Designing a minibinder against ribosome-binding factor A

The target was ribosome-binding factor A from a Clostridia bacterium, a protein that helps the small ribosomal subunit mature. The binding site combined a helix near the N-terminus, the neighboring strands, and a C-terminal helix that ran into an acidic tail.

Target sequence: MPNIDRVNSELQKHISEIIMHELRDPRLCGILTVIEVRTTNDLSYARVHVSYYGDEDKRKAVFDALKSSVNYIRRLLKTRVLLRNIPTLQIVEDTSAEYSVRISKIIDEATKNLKDDENI

Starting minibinder, 86 residues: SPLKMFEAEAEQQYQIAKSDPKELEELIRVYRIAKRFLKRAAKAKSKKEKRRLLRRMKRRLRKYRLKYARYLADFAVKQLRALINQ

Co-folded model of the target and the binder:
């Protein structure tokens, strides 16, 4: 029995890889990051929170392209994750003002106990 | 900016790699090394110095071969080249 946290983690990983490597819509540009996936307990629906870094003028077109790709993404997920049901995906644009500041903090917090060996 | 592009790509790779300790360890090492080289290249006054930094960064990053760390390392090379060509 998969718990929902494991389901969300697996979906986040595989959706991210699909977005990076499998989408060919020419409107896609910049960097799209899957921040979080929230799946309902019955696996019917998953909200996929995505942030965008790139030209702000292109944001709408990028998210339109991503939203138009959800059925293709879901089809690929069926071959990549072992779940009793692959949820219908809803793209939710993450516009948090703290996003760009958090990239460095997340990495730095993950590394605070690592030995620093940097010779440039 | 190339440095901000690198930071965004690093977060993208972190969100994928964080569930695999071996992948995450190499990713973090690549991130720390590349970030310092990119910061220094952004401040460098000449294309000659930026090219020297590019060669040194490539050398330092050559040993990291796991999937997500390798991708970030190659992306860092791309960003440093963008700094050279601006």
């Amino acid at each position: 029995m998969p718990n929902i946290d494991r389901v969300n983690s697996e979906l986040q990983k595989h959706i991210s890889e699909i977005i990076m490597h499998e989408l060919r819509d020419p409107r896609l540009c910049g960097i799209l990051t899957v921040i979080e996936v929230r799946t309902t307990n019955d696996l019917s629906y998953a909200r996929v929170h995505v942030s965008y870094y790139g030209d702000e003028d292109k944001r709408k077109a990028v998210f339109d392209a991503l939203k138009s790709s959800v059925n293709y993404i879901r089809r690929l997920l069926k071959t990549r994750v072992l779940l009793r049901n692959i949820p219908t995906l809803q793209i939710v644009e993450d516009t948090s003002a703290e996003y760009s500041v958090r990239i460095s903090k997340i990495i730095d917090e993950a590394t605070k106990n690592l030995k620093d060996d940097e010779n440039i | 900016s190339p440095l901000k592009m690198f930071e965004a790509e690093a977060e993208q790779q972190y969100q994928i790699a964080k569930s695999d300790p071996k992948e995450l360890e190499e990713l973090i090492r690549v991130y720390r090394i590349a970030k310092r080289f990119l910061k220094r290249a952004a401040k460098a006054k000449s294309k000659k110095e930026k090219r020297r930094l590019l060669r040194r960064m490539k050398r330092r990053l050559r040993k990291y071969r796991l999937k997500y760390a390798r991708y970030l390392a190659d992306f860092a090379v791309k960003q440093l080249r963008a700094l050279i060509n601006q």

Binder helix 1 lay across target Ile31, Thr33 and Tyr53 in the strands and reached Ser16, Glu17 and Met20 in the target's N-terminal helix, which binder helix 4 also touched. Binder helix 2 followed the target's C-terminal helix and, together with helix 3, met the tail ending at Ile120.

All structures and effects on binding were computed, and none was measured experimentally. Each variant was made from the best design up to that point, called the template.

1. A8T made the modelled interaction much weaker. In the template, Ala8 of binder helix 1 sat against target Ile31 and Tyr53, whereas the threonine variant could not be placed reliably on the target. Threonine is larger, branched at its beta carbon and less comfortable in a helix, so it may have crowded a spot suited to a methyl group. Alanine was kept.

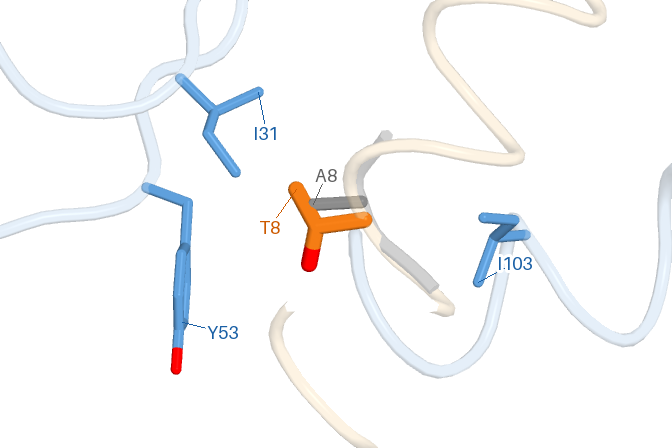
The A8T change, with the old side chain in gray, the new one in orange, and target Ile31, Tyr53 and Ile103 in blue. Here and below, any dashes link polar atoms that lie close in one sampled model; the text goes by what most predictions agree on, which may be fewer bonds.

2. R56M left predicted binding about the same. Arg56 in binder helix 3 had rested against target Ile120 and hydrogen-bonded to its backbone, while methionine made no lasting contact. This hold on the very end of the target therefore seemed to contribute little. The template stayed as it was.

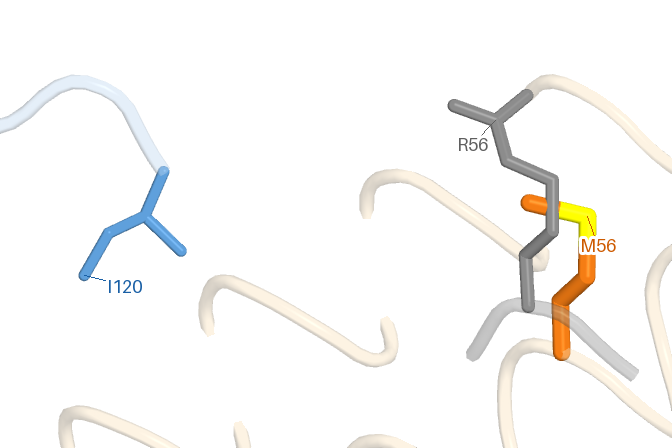
The R56M change, shown with target Ile120.

3. Q15E was strongly disfavored by the calculation. Gln15 in binder helix 1 had formed a hydrogen bond with target Gln12, and with glutamate no dependable bound arrangement emerged. The two side chains are nearly the same shape, which points to the added negative charge or the lost hydrogen-bond donor as the likely cause. The change was dropped.

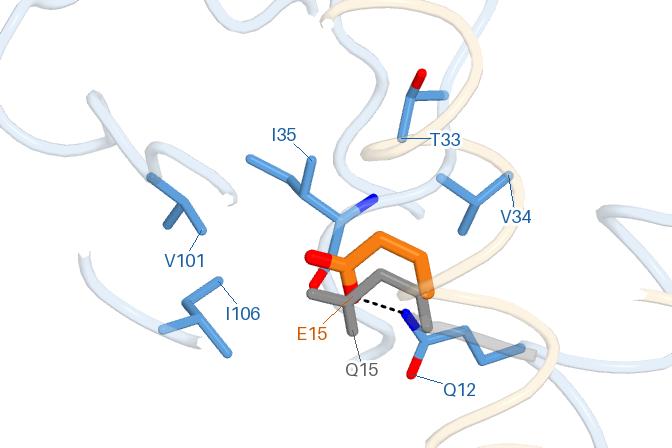
The Q15E change among target Gln12, Thr33, Val34 and Ile35.

4. Q12M+R32L gave a far poorer predicted binder. Binder Gln12, in helix 1, had fitted against target Met20 and Ile31 while hydrogen-bonding to the backbone of Leu32. Binder Arg32, in helix 2, had leaned on target Thr111. The variant's position on the target was uncertain. Methionine cannot reproduce the amide's hydrogen bond, a plausible cause, but this variant could not separate the two changes. Neither was kept.

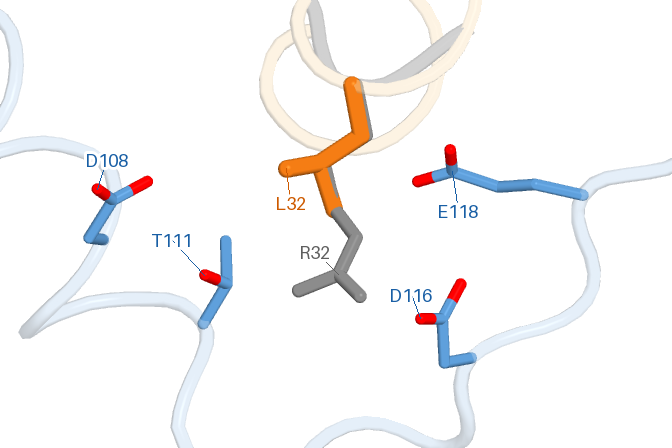
The R32L change, with the variant superimposed on the earlier design's pose, beside target Asp108, Thr111, Asp116 and Glu118.

5. Q15F+Y71H was expected to be a stronger binder. Binder position 15 gave up its hydrogen bond to target Gln12, and the new phenyl ring lay against target Thr33 and Ile35. In binder helix 4, Tyr71 had touched target Met20 and His21, but histidine made no consistent contact. Meanwhile, binder Ile16 gained contact with Met20. Covering nonpolar strand surface with an aromatic ring is a reasonable explanation for the gain, although neither change was tested alone. This variant became the template.

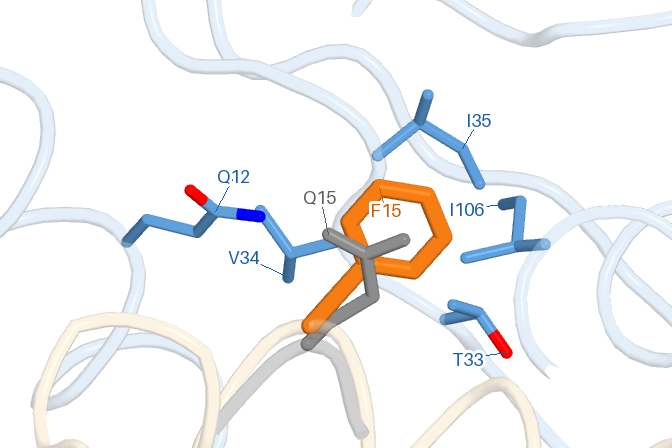
The Q15F change, with target Gln12, Thr33, Val34, Ile35 and Ile106.

6. R60K made no appreciable difference to the modelled interaction. In the template, Arg60 of binder helix 3 lay against target Glu118 and hydrogen-bonded to its backbone. Lysine only grazed target Asp117 and Asn119, and binder Gln12 picked up a contact with target Thr33. The positive charge remained near the acidic tail, and the exact contacts there appeared unimportant. Arg60 was retained.

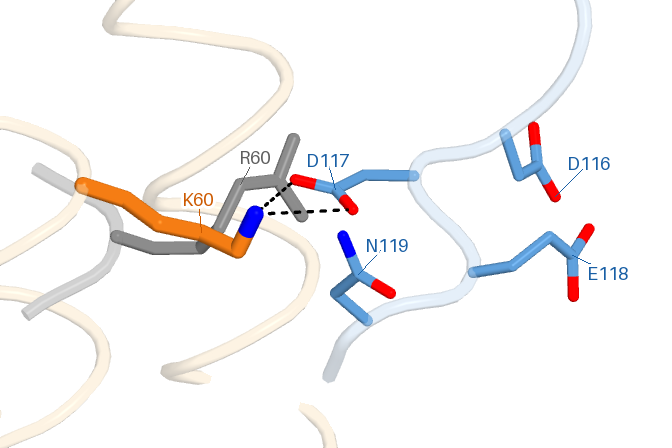
The R60K change beside target Asp116, Asp117, Glu118 and Asn119.

7. K67F+Y68N was less likely to bind, by the model. Both residues, in binder helix 4, had engaged target Glu17, Lys67 through a salt bridge and Tyr68 through a hydrogen bond. Neither replacement held on to the target, and binder Arg32 also lost its contact with target Thr111. Depriving the Glu17 carboxylate of both partners probably explains the decline, though the share of each change is unknown. The pair was discarded.

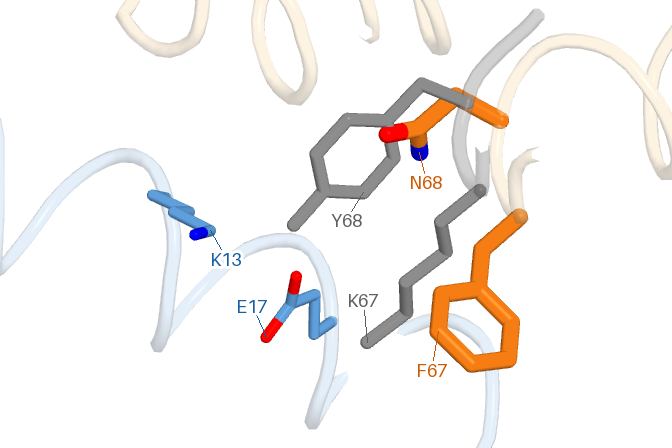
The K67F+Y68N changes, shown with target Lys13 and Glu17.

8. R36T was neither favored nor disfavored by the calculation. Arg36 in binder helix 2 had hydrogen-bonded to the backbone of target Asp117 and touched Ile120. Threonine preserved only the Ile120 contact, suggesting that this hydrogen bond to the tail was also dispensable. The template did not change.

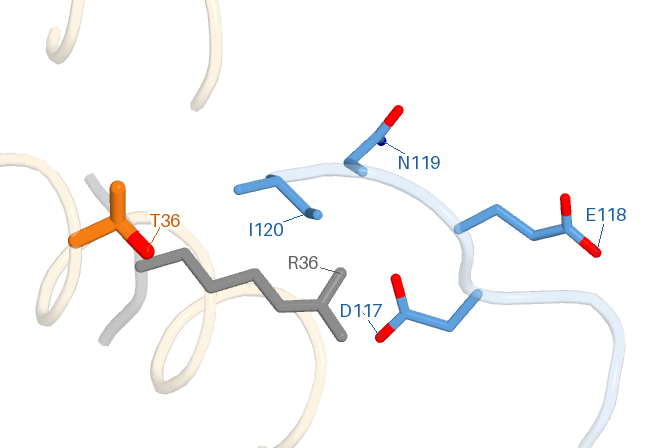
The R36T change near target Asp117, Glu118, Asn119 and Ile120.

9. F37W produced a predicted binder on a par with the template. Phe37 in binder helix 2 had rested on target Ile120, which the larger tryptophan scarcely reached. Binder Arg40 also lost contact with Ile120, while binder Ile33 gained it. In addition, binder Glu7 met target Ile103, and binder Arg32 hydrogen-bonded to target Thr111. These gains and losses may have cancelled, and the change was not adopted.

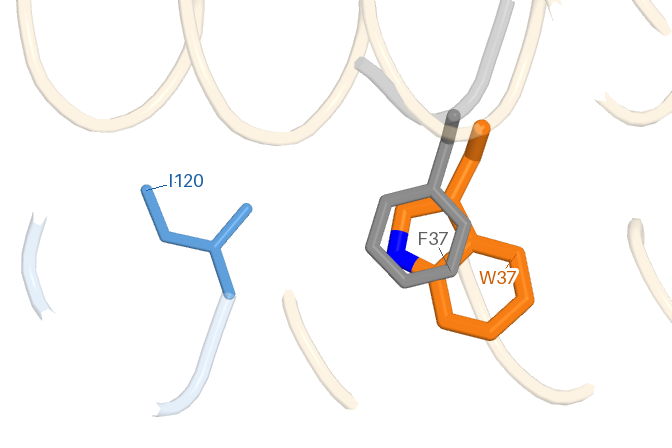
The F37W change next to target Ile120.

10. I16Q was expected to be a much weaker binder. Ile16 in binder helix 1 had nestled against target Ser16 and Met20, and the glutamine variant had no well-defined binding position. A polar amide is costly to bury without hydrogen-bond partners, so the loss of nonpolar packing on this target helix was a likely cause. Isoleucine stayed.

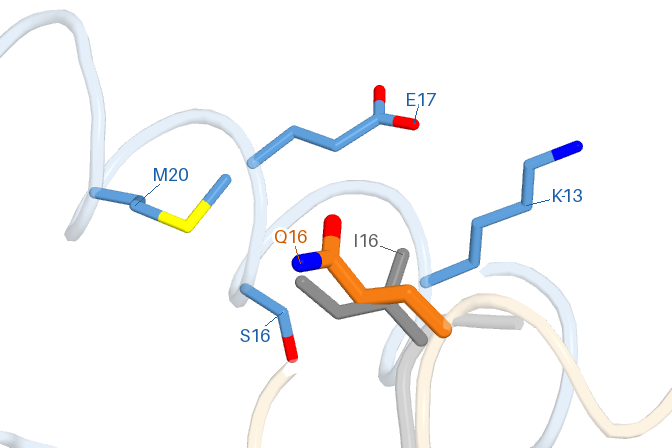
The I16Q change, with target Lys13, Ser16, Glu17 and Met20.

11. With K35V, the modelled interaction was essentially unchanged. Neither lysine nor valine at this position in binder helix 2 made a persistent target contact. Elsewhere, binder Glu7, Glu11 and Gln12 gained contacts with target Ile103, Tyr99 and Thr33, respectively, while binder Phe37 and Arg40 lost theirs with Ile120. The rearrangement brought no net benefit, and Lys35 was kept.

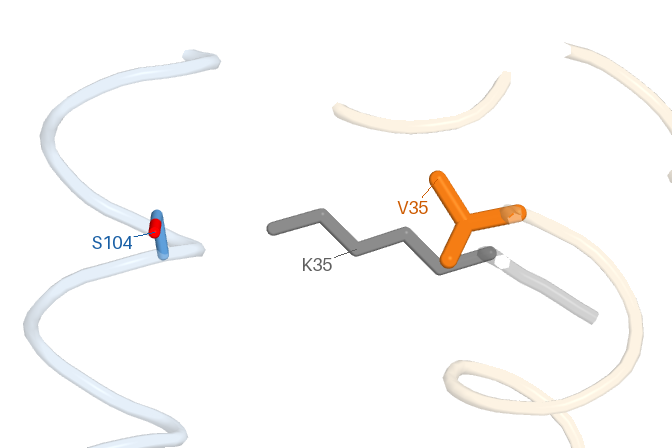
The K35V change, shown with target Ser104.

12. R32N was about as likely to bind as the template, by the model. Asparagine in binder helix 2 touched target Thr111 as arginine had, and binder Gln12 added a contact with target Thr33. Position 32 apparently needed neither a long side chain nor a positive charge. The template was left alone.

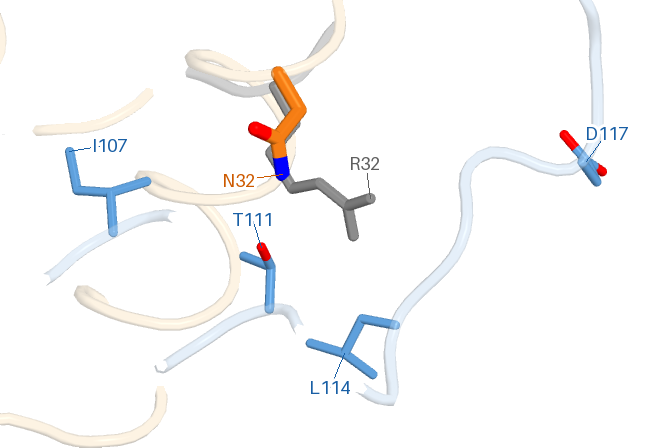
The R32N change among target Ile107, Thr111, Leu114 and Asp117.

13. M5H+F15L weakened the modelled interaction. In binder helix 1, Met5 had touched target Ile31 and Tyr53, but histidine kept only Tyr53. Likewise, Phe15 had spanned target Thr33 and Ile35, but leucine reached only Ile35. Thinner coverage of the strands was the probable cause, and either change or both could have been responsible. Neither was carried forward.

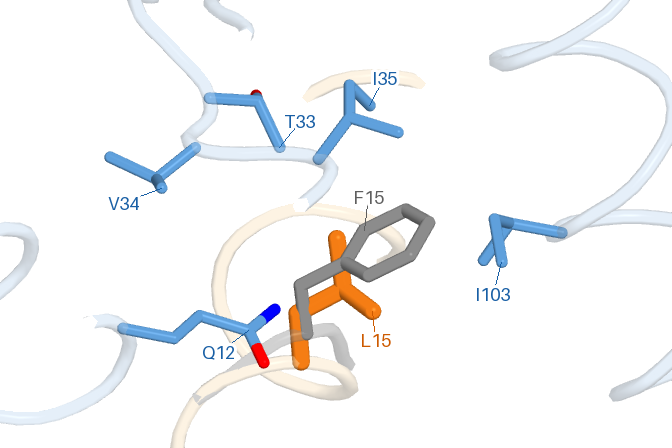
The F15L change, with target Gln12, Thr33, Val34 and Ile35.

14. E9F gave a better predicted binder. Glu9 in binder helix 1 had only brushed target Ile31, whereas phenylalanine settled against it. Binder Ile16 also gained a contact with target Lys13. A carboxylate is a poor match for an aliphatic side chain, and the ring likely extended the nonpolar cover that binder Met5, Ala8 and Gln12 already gave Ile31. This variant became the template.

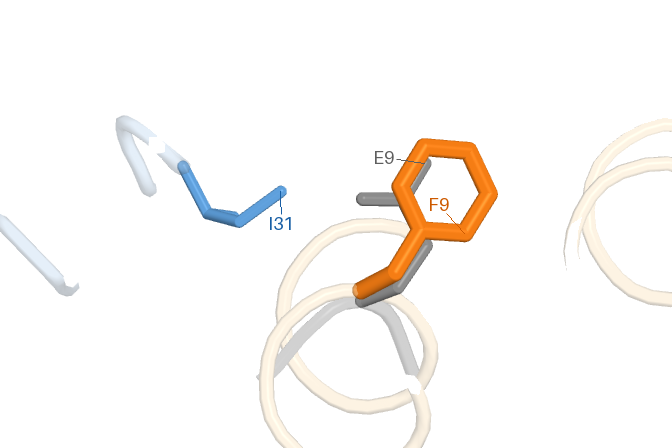
The E9F change beside target Ile31.

15. F9W was disfavored by the calculation. Tryptophan at binder position 9 still lay against target Ile31, and binder Glu11 even gained packing and a salt bridge with target Arg102. The contacts therefore do not explain the decline, although the bulkier indole may have fitted less well. Phe9 was kept.

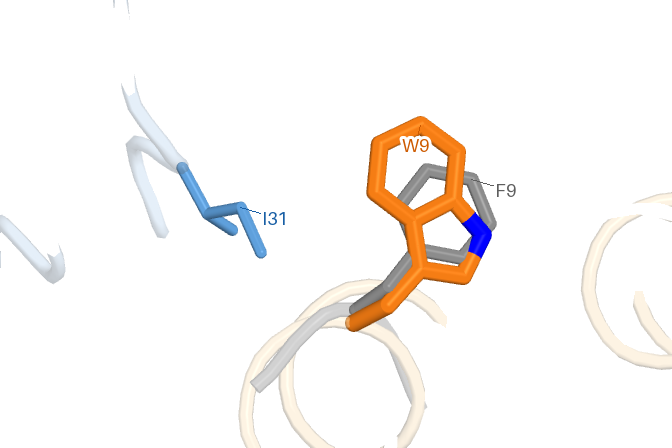
The F9W change beside target Ile31.

16. H71R strengthened the modelled interaction. His71 in binder helix 4 had made only glancing contact with target Met20 and His21. Arginine formed a salt bridge with target Glu17, lay along Met20 and hydrogen-bonded to His21, while binder Tyr68 lost its hydrogen bond to Glu17. Arginine seems well suited to this mixed patch, since its long aliphatic stem can cover a methionine while its charged tip reaches polar partners. This variant became the template.

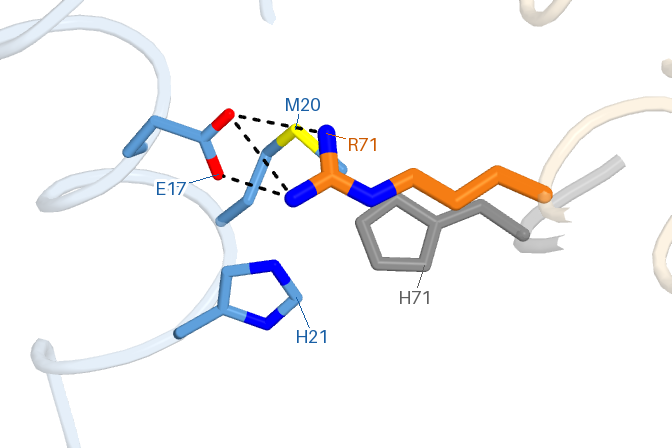
The H71R change, with target Glu17, Met20 and His21.

17. Q12E was far less likely to bind, by the model. Glutamate at binder position 12 kept the packing against target Met20, Ile31 and Thr33 but lost the hydrogen bond to the backbone of target Leu32. Glutamine's amide can donate a hydrogen bond to a backbone carbonyl, which a carboxylate cannot. The lost bond, a charge placed in largely nonpolar surroundings, or both probably caused the drop. Gln12 was retained.

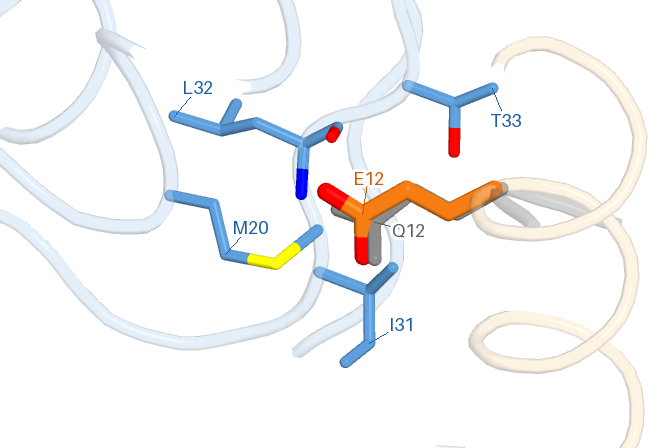
The Q12E change among target Met20, Ile31, Leu32 and Thr33.

18. R32Q had little effect on predicted binding. In this template, binder Arg32 touched target Thr111 and formed a salt bridge with Asp116, whereas glutamine merely skimmed Thr111. An exposed salt bridge to a possibly mobile tail may be worth little, in keeping with the earlier tolerance of asparagine here. The change was not adopted.

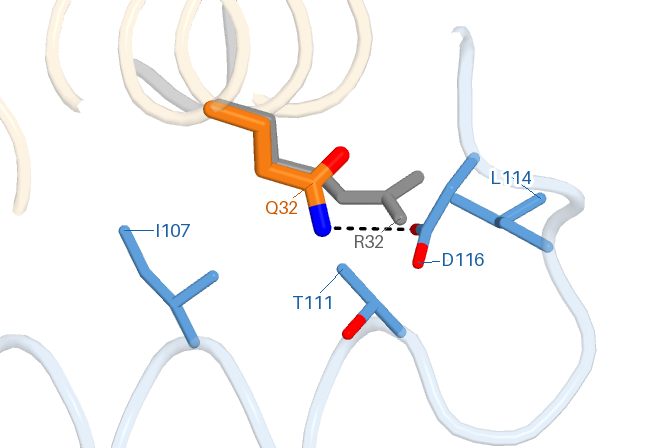
The R32Q change, with target Ile107, Thr111, Leu114 and Asp116.

19. K4L was expected to bind about as well as the template. Both lysine and leucine, near the start of binder helix 1, rested against target Tyr53. The contact probably depended on the hydrocarbon portion that both side chains offer, with little role for the charge. Lys4 stayed.

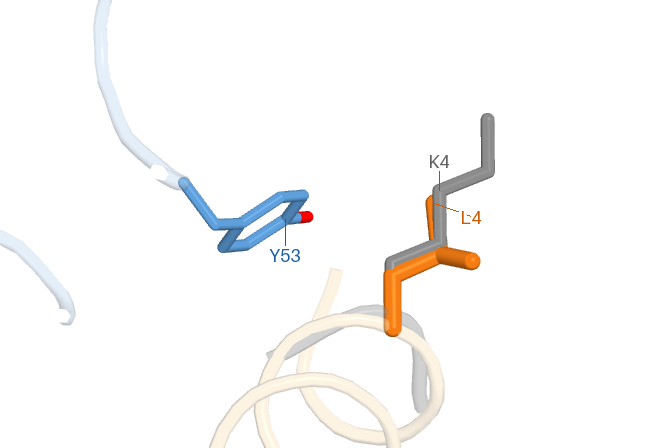
The K4L change next to target Tyr53.

The best design overall was variant 16, which carried E9F+Q15F+Y71R relative to the start, position 71 having passed through histidine. It was a far better predicted binder than the starting design, and its interface was modelled with confidence.

Final sequence: SPLKMFEAFAEQQYFIAKSDPKELEELIRVYRIAKRFLKRAAKAKSKKEKRRLLRRMKRRLRKYRLKYARRLADFAVKQLRALINQ

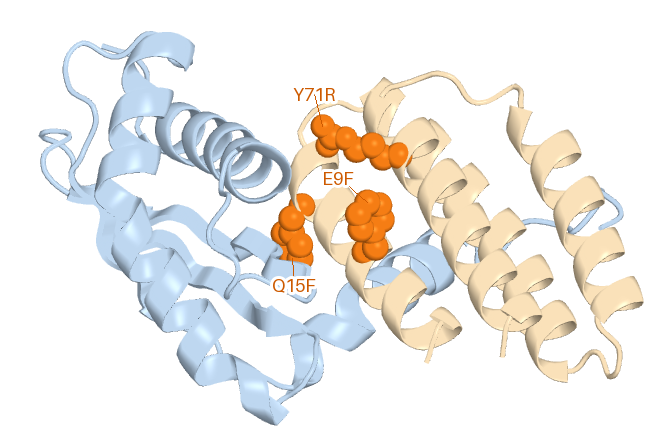
The whole final complex, with the target in pale blue, the binder in pale orange and the side chains that differ from the start as orange spheres.

Against this target, the predictions favored an interface carried mainly by binder helix 1. Around target Ile31 and Tyr53, they preferred a small alanine to threonine at binder position 8, and phenylalanine to either glutamate or tryptophan at position 9. They favored glutamine at position 12, hydrogen-bonded to the backbone of target Leu32, and nonpolar isoleucine at position 16 against the target's N-terminal helix. Binder Phe15 over target Thr33 and Ile35, and binder Met5 over Ile31 and Tyr53, also belonged to the favored pattern, though that evidence came from paired changes.

On binder helix 4, the calculation favored partners for target Glu17: arginine at position 71, which also reached target Met20 and His21, and retention of the Lys67 and Tyr68 pair. Binder position 4 accepted leucine, and the single changes in helices 2 and 3, near the target's C-terminal helix and tail, made little predicted difference. The clearest things to avoid, by the model, were a negative charge at binder position 12 or 15, a polar amide at 16, and a larger, branched side chain at 8.